# A minibinder against trafficking protein particle complex subunit 2-like protein

The starting design is an 86-residue helical minibinder that lays its first helix across the target, with its third helix touching at one edge. The target is trafficking protein particle complex subunit 2-like protein from the PX clade, or possibly one domain of it.

Target sequence: MIVCIAIIGRQNEPLFLRTYTDAEGEEEEDANLRLHNIVHSSLDVVGERKVGRKGASGAADVSTDMFLGHLCPIDEYRVYGYMTSTRLKLLAVLEDVNDIREPELKRVFSTVHNFYVNYLRNPFSPLAKPVDSAKFRLSVDRQINDYNS

Starting design: SDEEEEEEEEERLERELEALIQFKEGAFEFLESIEDDGDGDPDEYRERFERLRKFAKDNGLDELFKDFLDIIEEAIEAVDERKRRQ

Structure prediction before any mutation:
């Protein structure tokens, strides 16, 4: 199951973060804090992954594959990444299970990417600021809940 | 094929995202500088504005962002009017 989805800006600023846990009350708050810390820690891996990939290829014209795949295991979770050529980063934190279906996860990332592009088509949606659109949040929630069902 | 359709859609999303980011960074930064500076040269602002408007048109964003571009133009006119009153 996807337990967290995050969108991180070009300068590693947090733009959006939603959690999908069954916990309630104080236990939910503790789980959310852990998931925020997991996302933050994963950004170092994304940075190293991108630099190493560029350095290894040496070519600026290499076809970009936005899906980064599995980035790292943290606690009982696995973190998957997705990065655009504009360095927008999407992170998904999943429960550590054997049957993670990467093609479906790629589709989740592509769909959330499309939602964010549509959000930016609003002339007054600012860049580099947290997303404050209920329509965007509900669209993401629906997509994640569909993946998790 | 479904794979070719998905790849074409992803390329479209990338191009659109790139254009949106580039335009919005330029536009928001520009408006903020006009409002914060208050003492800038209106002729230099108009030159920057025309370049911004051309970028929007070249990327199919001019209609979508028409109201925002109008706000920037009004901000430049406000600076120009203020300087003429001095």
């Amino acid at each position: 199951m996807i337990v967290c989805i995050a969108i991180i800006g070009r300068q590693n600023e947090p733009l959006f973060l939603r959690t999908y846990t069954d916990a309630e009350g104080e236990e939910e708050e503790d789980a959310n804090l852990r998931l925020h810390n997991i996302v933050h820690s994963s950004l170092d891996v994304v940075g190293e992954r991108k630099v190493g990939r560029k350095g290894a290829s040496g070519a600026a014209d290499v076809s970009t594959d936005m899906f980064l795949g599995h980035l790292c295991p943290i606690d009982e979770y696995r973190v998957y990444g997705y990065m655009t050529s504009t360095r927008l980063k999407l992170l998904a934190v999943l429960e550590d299970v054997n049957d993670i279906r990467e093609p479906e996860l790629k589709r989740v990332f592509s769909t959330v990417h499309n939602f964010y592009v549509n959000y930016l088509r609003n002339p007054f949606s600012p860049l580099a600021k947290p997303v404050d659109s209920a329509k965007f949040r509900l669209s993401v929630d629906r997509q994640i809940n569909d993946y998790n069902s | 094929s479904d794979e070719e359709e998905e790849e074409e859609e992803e390329e479209r999303l990338e191009r659109e995202l790139e254009a949106l980011i580039q335009f919005k960074e330029g536009a928001f930064e520009f408006l903020e500088s006009i409002e914060d500076d208050g003492d800038g040269d209106p002729d230099e602002y108009r030159e920057r504005f025309e370049r911004l408007r051309k970028f929007a048109k070249d990327n199919g964003l001019d209609e979508l962002f028409k109201d925002f571009l109008d706000i920037i133009e009004e901000a430049i006119e406000a600076v120009d009017e203020r300087k003429r009153r001095q």

All structures and outcomes here are unverified predictions from a structural model, not measurements.

Binder Leu13, Leu17, Leu20 and Ile21 form a nonpolar stripe that meets a target helix, including Val117 and Leu120, and nearby strand and loop residues. Binder Glu10, Glu14, Glu16, Lys24 and Glu25 add hydrogen bonds and salt bridges around it. From the third helix, Leu64 and Phe65 rest on target Arg121 and Pro123, respectively. Each mutant is built from and compared with the working design, meaning the best one so far.

## 1. L64M

Binder Leu64, in the third helix, packs against target Arg121. With L64M in place, the binder is predicted to underperform the working design, and it finds no reliable pose. Methionine is similarly nonpolar but more flexible, so it may brace the arginine less well, though there are no contacts to check this against.

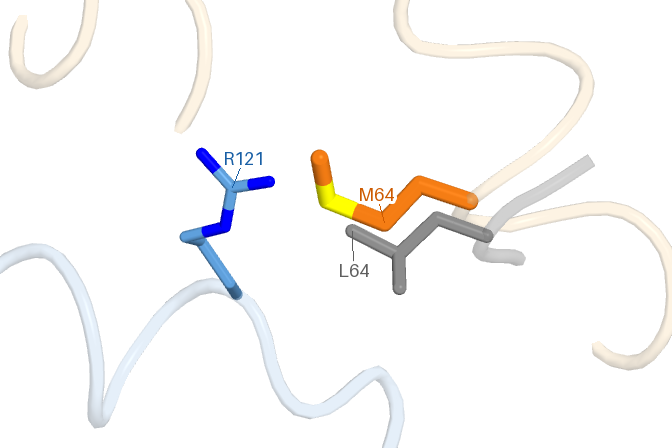
L64M beside target Arg121, with the old side chain in gray, the new one in orange and target residues in blue. The close-ups each come from a single predicted structure, whose polar contacts are dashed; a bond that most other predictions lack is treated as absent in the text.

## 2. R12H and E25Q

In the first helix, binder Arg12 only grazes target Asn114, while Glu25 forms a salt bridge with target Arg10 and packs on target Leu127. Following R12H and E25Q, predicted binding is reduced, and the placement becomes uncertain. Neutral glutamine cannot keep the salt bridge, but that cost cannot be separated from the effect of the histidine.

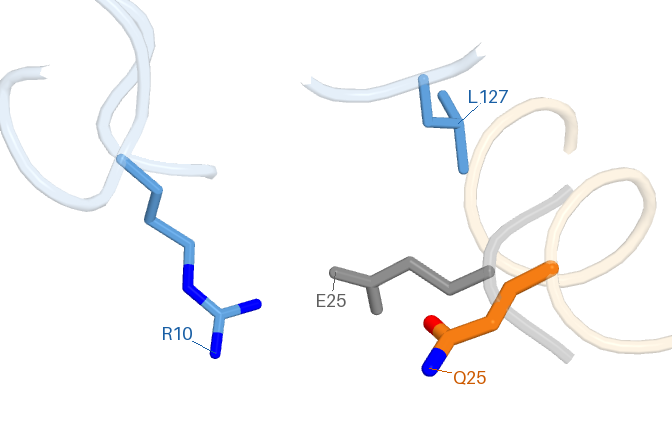
E25Q with target Arg10 and Leu127.

## 3. R12Q

Here binder Arg12, with its faint contact to target Asn114, changes alone. R12Q is flagged for a possible loss of affinity in the prediction. The mutant has no dependable pose, a result that so marginal a contact does not explain.

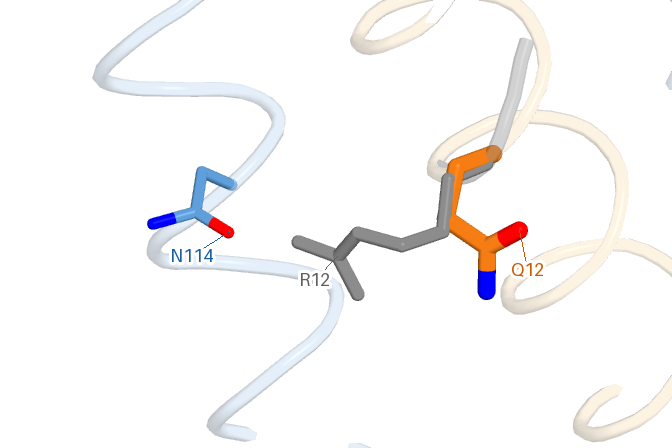
R12Q near target Asn114.

## 4. L13F

Binder Leu13 sits against His113, Asn114 and Val117 on the target helix. The L13F mutant is predicted to be affinity-lowering, and no convincing complex emerges. Phenylalanine keeps the nonpolar character, so the likely difficulty is shape: a broad, rigid ring may not fit where the branched leucine does.

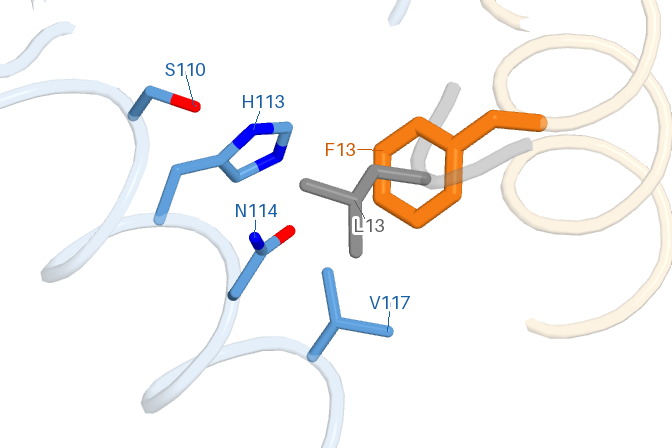
L13F among target Ser110, His113, Asn114 and Val117.

## 5. L13S and L64W

These substitutions replace binder Leu13, on target His113, Asn114 and Val117, and binder Leu64, on target Arg121. The mutant is expected to bind less avidly than the working design, and its pose is unresolved. Small, polar serine would give up nonpolar packing, while tryptophan adds considerable bulk at the edge. Either or both could be responsible.

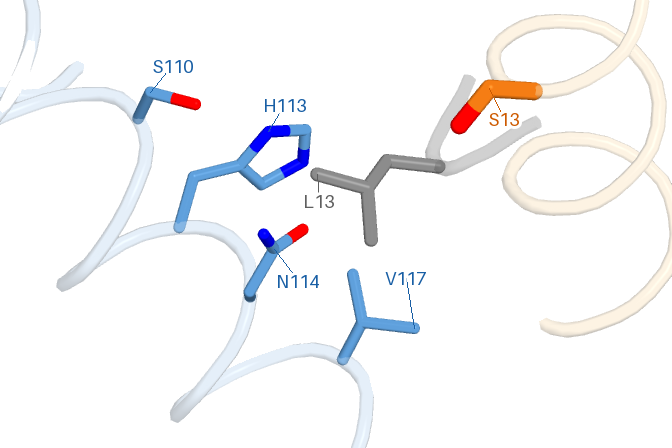
L13S among target Ser110, His113, Asn114 and Val117.

## 6. L13Y

Tyrosine now replaces binder Leu13 against target His113, Asn114 and Val117. With L13Y in place, the modelled binder falls short of the working design and cannot be docked with confidence. Both aromatic substitutions have now fared poorly on their own, which suggests that this spot suits a medium-sized aliphatic side chain.

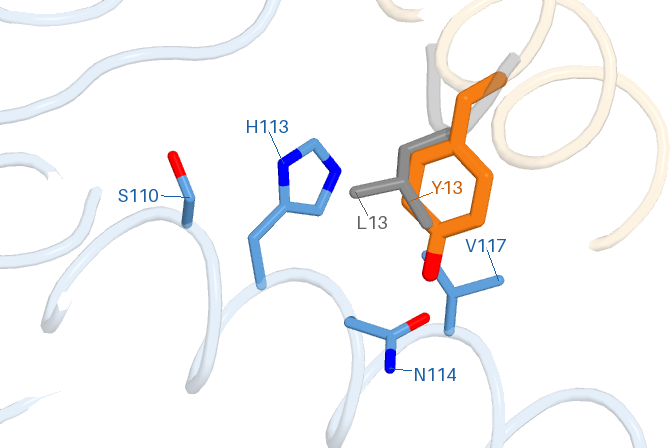
L13Y laid onto the earlier design's pose, with target Ser110, His113, Asn114 and Val117.

## 7. E14W

Binder Glu14 packs on target Met66 and Thr84 and hydrogen-bonds to both the side chain and backbone of target Ser85. Following E14W, computed binding weakens, with no trustworthy pose. Tryptophan lacks the carboxylate oxygens that accept hydrogen bonds, and its size probably suits this polar loop poorly.

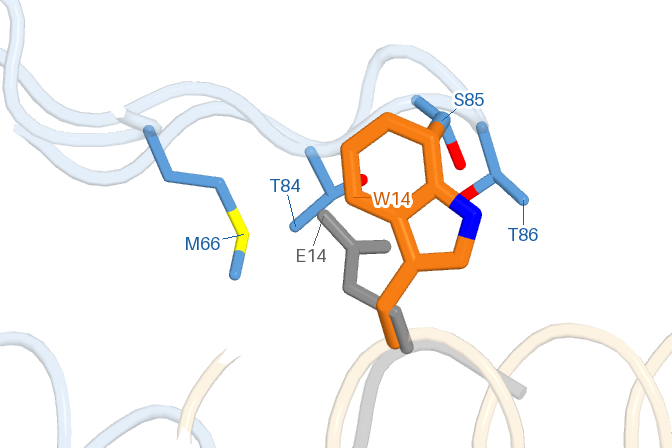
E14W with target Met66, Thr84, Ser85 and Thr86.

## 8. R12F and E25Y

Aromatic rings replace binder Arg12, which brushes target Asn114, and binder Glu25, which pairs with target Arg10 and touches target Leu127. The prediction flags a possible affinity loss and leaves the binding mode unclear. The salt bridge is again forfeited, but since position 12 changes too, the importance of Glu25 remains open.

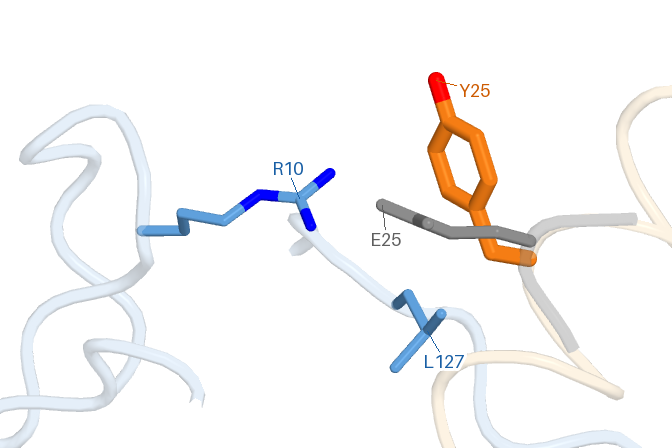
E25Y laid onto the earlier design's pose, with target Arg10 and Leu127.

## 9. F68K

Binder Phe68, in the third helix, makes only glancing contact with target Phe124. F68K is predicted to be strongly affinity-enhancing, and the mutant becomes the working design. Lys68 has no persistent target contact, so no new interaction accounts for the gain. One possibility is that replacing a bulky hydrophobic ring with a flexible, charged side chain lets the third helix settle more favorably.

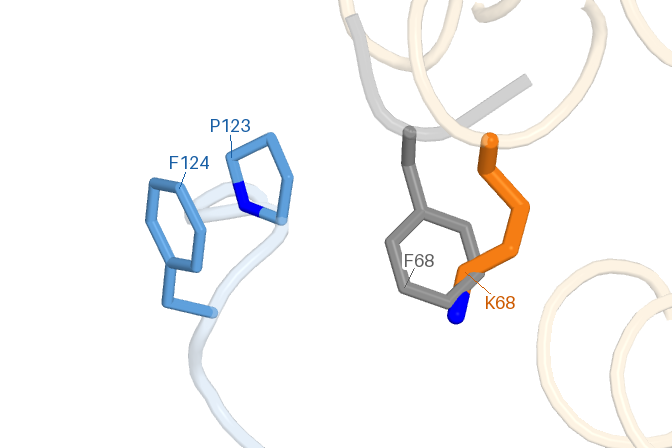
F68K near target Pro123 and Phe124.

## 10. E16R

Binder Glu16 packs on target Val117 and forms a salt bridge with target Arg121. The E16R mutant is expected to bind far less avidly than the working design. Arg16 still touches Val117 and adds a hydrogen bond to target Asn118, but it puts a positive charge close to Arg121. Elsewhere, binder Leu13 gains packing on Val117 and binder Leu17 loses contact with target Tyr116. Exchanging attraction for repulsion probably outweighs the new contacts.

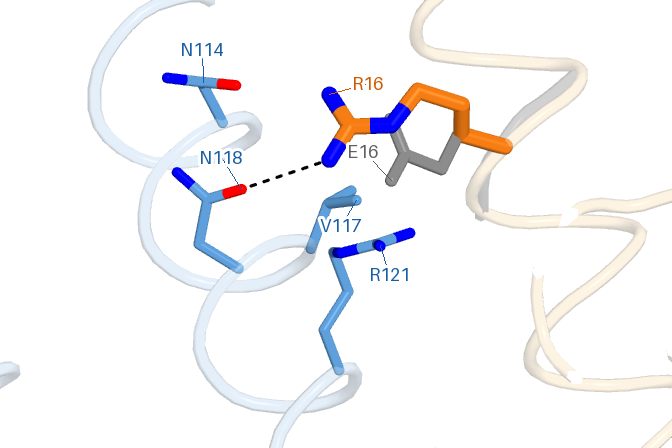
E16R with target Asn114, Val117, Asn118 and Arg121.

## 11. E16Y

Binder Glu16, the partner of target Val117 and Arg121, becomes tyrosine. With E16Y in place, the binder is predicted to fall far behind the working design, and no clear pose is found. Tyrosine is uncharged, so repulsion cannot be the whole story at this position. Both substitutions remove the salt bridge to Arg121, which points to the acid itself as valuable.

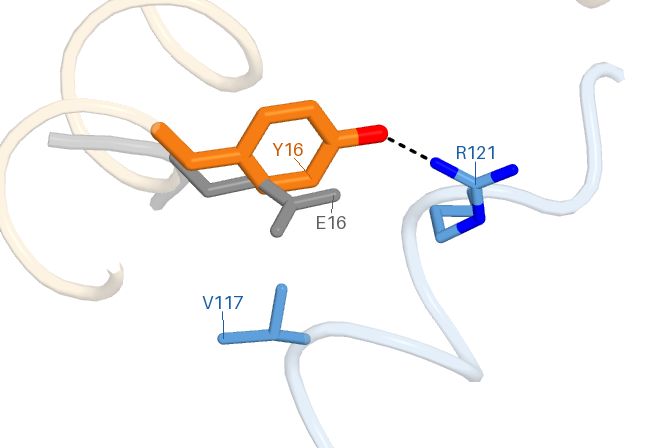
E16Y with target Val117 and Arg121.

## 12. L64Y

In the working design, binder Leu64 touches target Arg121 and Pro123. Following L64Y, predicted binding is essentially unaltered, and leucine stays. Tyr64 packs on Arg121 but not Pro123. Binder Leu20 picks up target Val117 and binder Phe65 picks up Arg121, while binder Glu16 loses its Val117 contact. These shifts may roughly cancel. This edge evidently has room for a ring, though the earlier methionine mutant, made before F68K, cautions against assuming that any side chain will do.

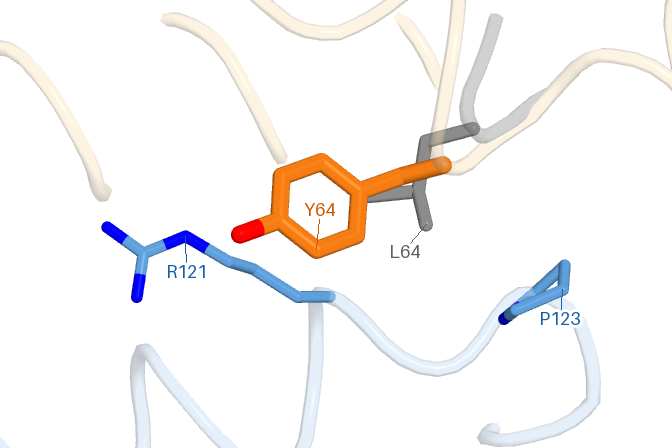
L64Y with target Arg121 and Pro123.

## 13. K24H

Binder Lys24 hydrogen-bonds to the backbone of target Leu120, Asn122 and Ser125, and packs on target Leu127. K24H is flagged for a large predicted loss of affinity, with no credible pose. Lysine's long chain can deliver an ammonium group to several carbonyl oxygens where the target helix gives way to a loop. Histidine, shorter and mostly neutral, probably cannot reproduce that arrangement.

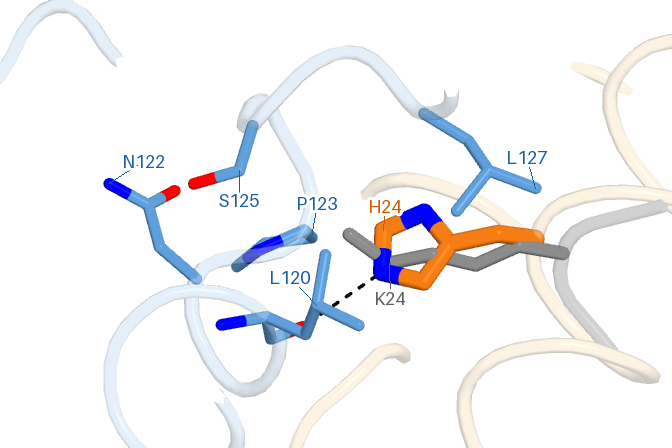
K24H with target Leu120, Asn122, Pro123, Ser125 and Leu127.

## 14. E14D

Binder Glu14 rests on target Met66, Thr84 and Ser85, with hydrogen bonds to the serine's side chain and backbone. E14D is computed to be strongly affinity-enhancing and is carried forward alongside F68K.

Asp14 gives up the Thr84 contact but keeps the others, and adds a salt bridge and a backbone hydrogen bond with target Arg53. Binder Glu18 also forms a salt bridge with Arg53. The shorter acid seems to leave room for this loop arginine to engage two carboxylates while preserving the serine bonds, which tryptophan is ill equipped to do.

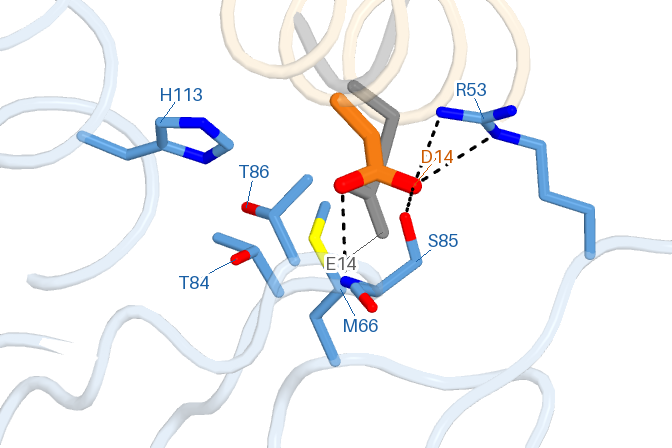
E14D with target Arg53, Met66, Thr84, Ser85, Thr86 and His113.

## 15. I21R

Binder Ile21 packs between target Thr86 and Leu127. The I21R mutant is expected to bind much less avidly than the working design. Arg21 keeps Leu127 but leaves Thr86 and lies against target Arg10, a like charge. Although binder Leu13 gains packing on target Val117, the salt bridges from binder Asp14 and Glu18 to target Arg53 disappear, as does the one from binder Glu25 to target Arg10. A misplaced positive charge appears to unsettle pairings well beyond its own position.

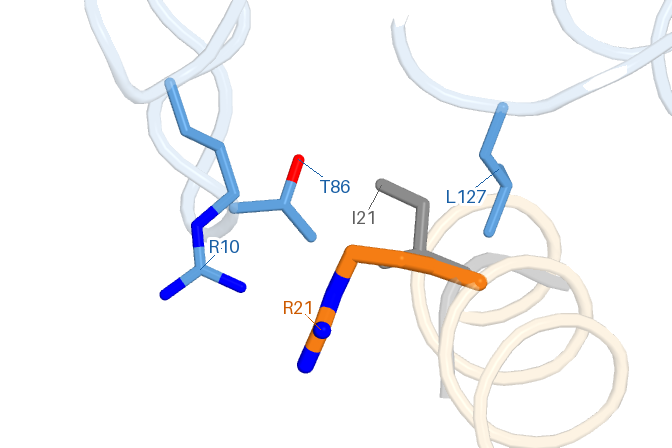
I21R with target Arg10, Thr86 and Leu127.

## 16. G26R

Binder Gly26, in the first helix, has no lasting contact with the target. With G26R in place, the binder is predicted to roughly match the working design, which keeps its glycine. Arg26 does not engage the target either. Arginine generally favors helices more than glycine does, but no benefit shows here.

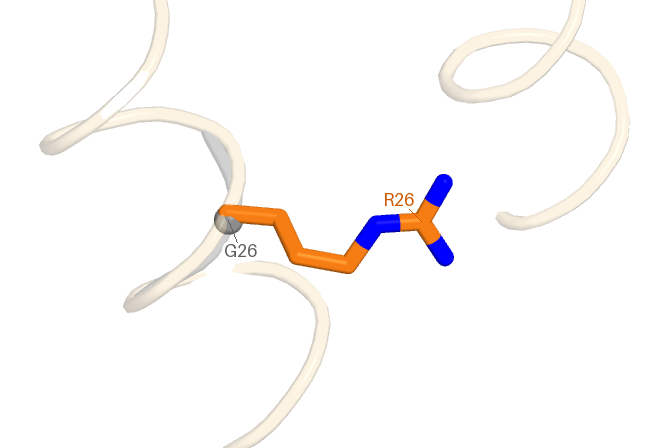
G26R, with no target residue close enough to be drawn.

## 17. R12W

In the current working design, binder Arg12 makes no consistent target contact. Following R12W, computed binding is about the same, and the substitution is not kept. Trp12 also stays clear of the target, while binder Glu10 loses its hydrogen bond to target Ser110 at no evident net cost. Tolerance of so large a residue suggests that position 12 is peripheral, and leaves the earlier glutamine result on the starting design unexplained.

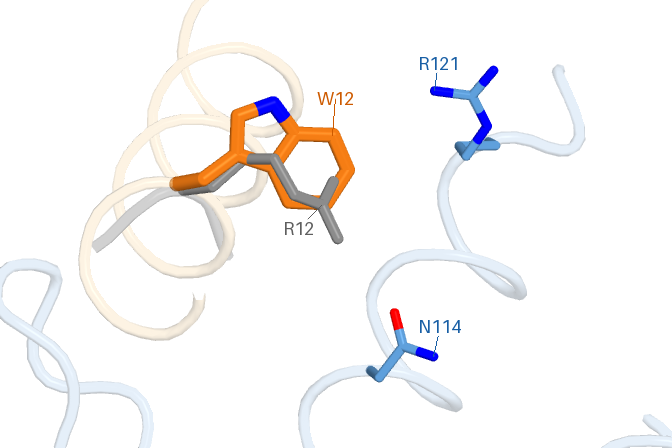
R12W with target Asn114 and Arg121.

## 18. P42I and F65M

Binder Pro42, in the second helix, has no regular target contact, while Phe65, in the third, packs on target Pro123. The prediction flags a possible affinity gain for the pair, and both substitutions are kept.

Ile42 remains out of contact, while Met65 reaches target Arg121 as well as Pro123. Binder Lys24 adds a hydrogen bond to the Pro123 backbone, and binder Asp67 and Lys68 now pack on target Phe124. Flexible methionine may let the third helix lie closer to this loop, and replacing proline may alter the binder's own fold. Neither is tested alone, so the credit cannot be divided.

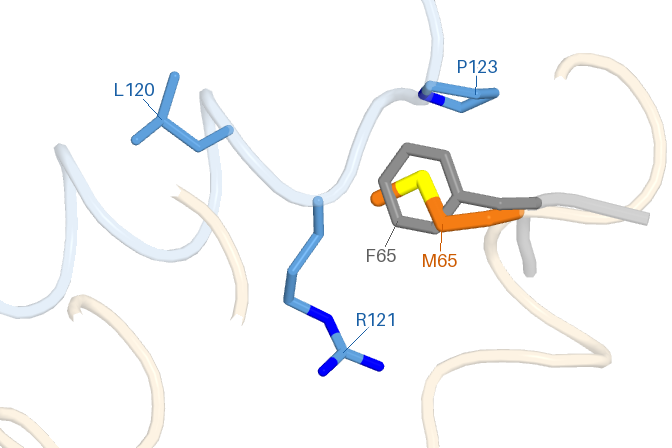
F65M with target Leu120, Arg121 and Pro123.

## The final design and what the target favors

The best design overall carries E14D, P42I, F65M and F68K. It is predicted to bind far better than the starting design, and its interface is modelled with confidence.

Final design: SDEEEEEEEEERLDRELEALIQFKEGAFEFLESIEDDGDGDIDEYRERFERLRKFAKDNGLDELMKDKLDIIEEAIEAVDERKRRQ

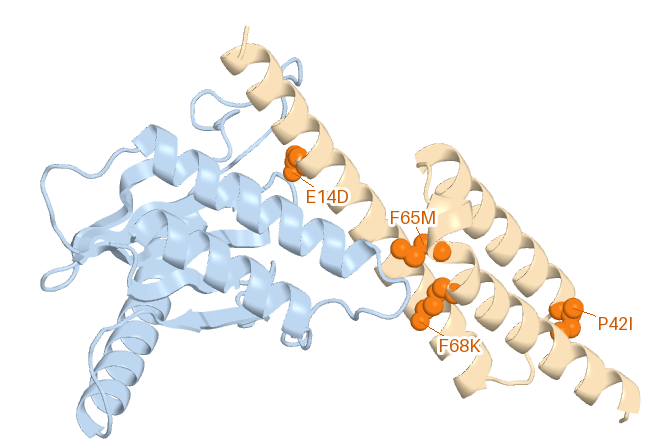
The whole final complex, with the target in pale blue, the binder in pale orange and side chains that differ from the start as orange spheres.

The predictions favor an aliphatic stripe along the binder's first helix: Leu13 on target His113 and Asn114, and Ile21 between target Thr86 and Leu127. Between them, binder Leu17 covers target Thr84, Leu88, Tyr116 and Val117, and binder Leu20 meets target Leu120 and Arg121, although neither leucine is tested by substitution.

Around that stripe, they favor precisely placed charges. Binder position 14 does best as a short acid that bonds to target Ser85 and shares target Arg53 with binder Glu18. Position 16 needs an acid facing target Arg121, and position 24 a lysine reaching the backbone from target Leu120 to Ser125. On the third helix, leucine or tyrosine at 64, lysine at 68 and methionine at 65 (tested only with P42I) suit the target's edge from Arg121 to Phe124.

The predictions argue against aromatic rings at binder positions 13, 14 and 16, histidine at 24, and positive charges at 16 and 21, where they confront the target's own arginines.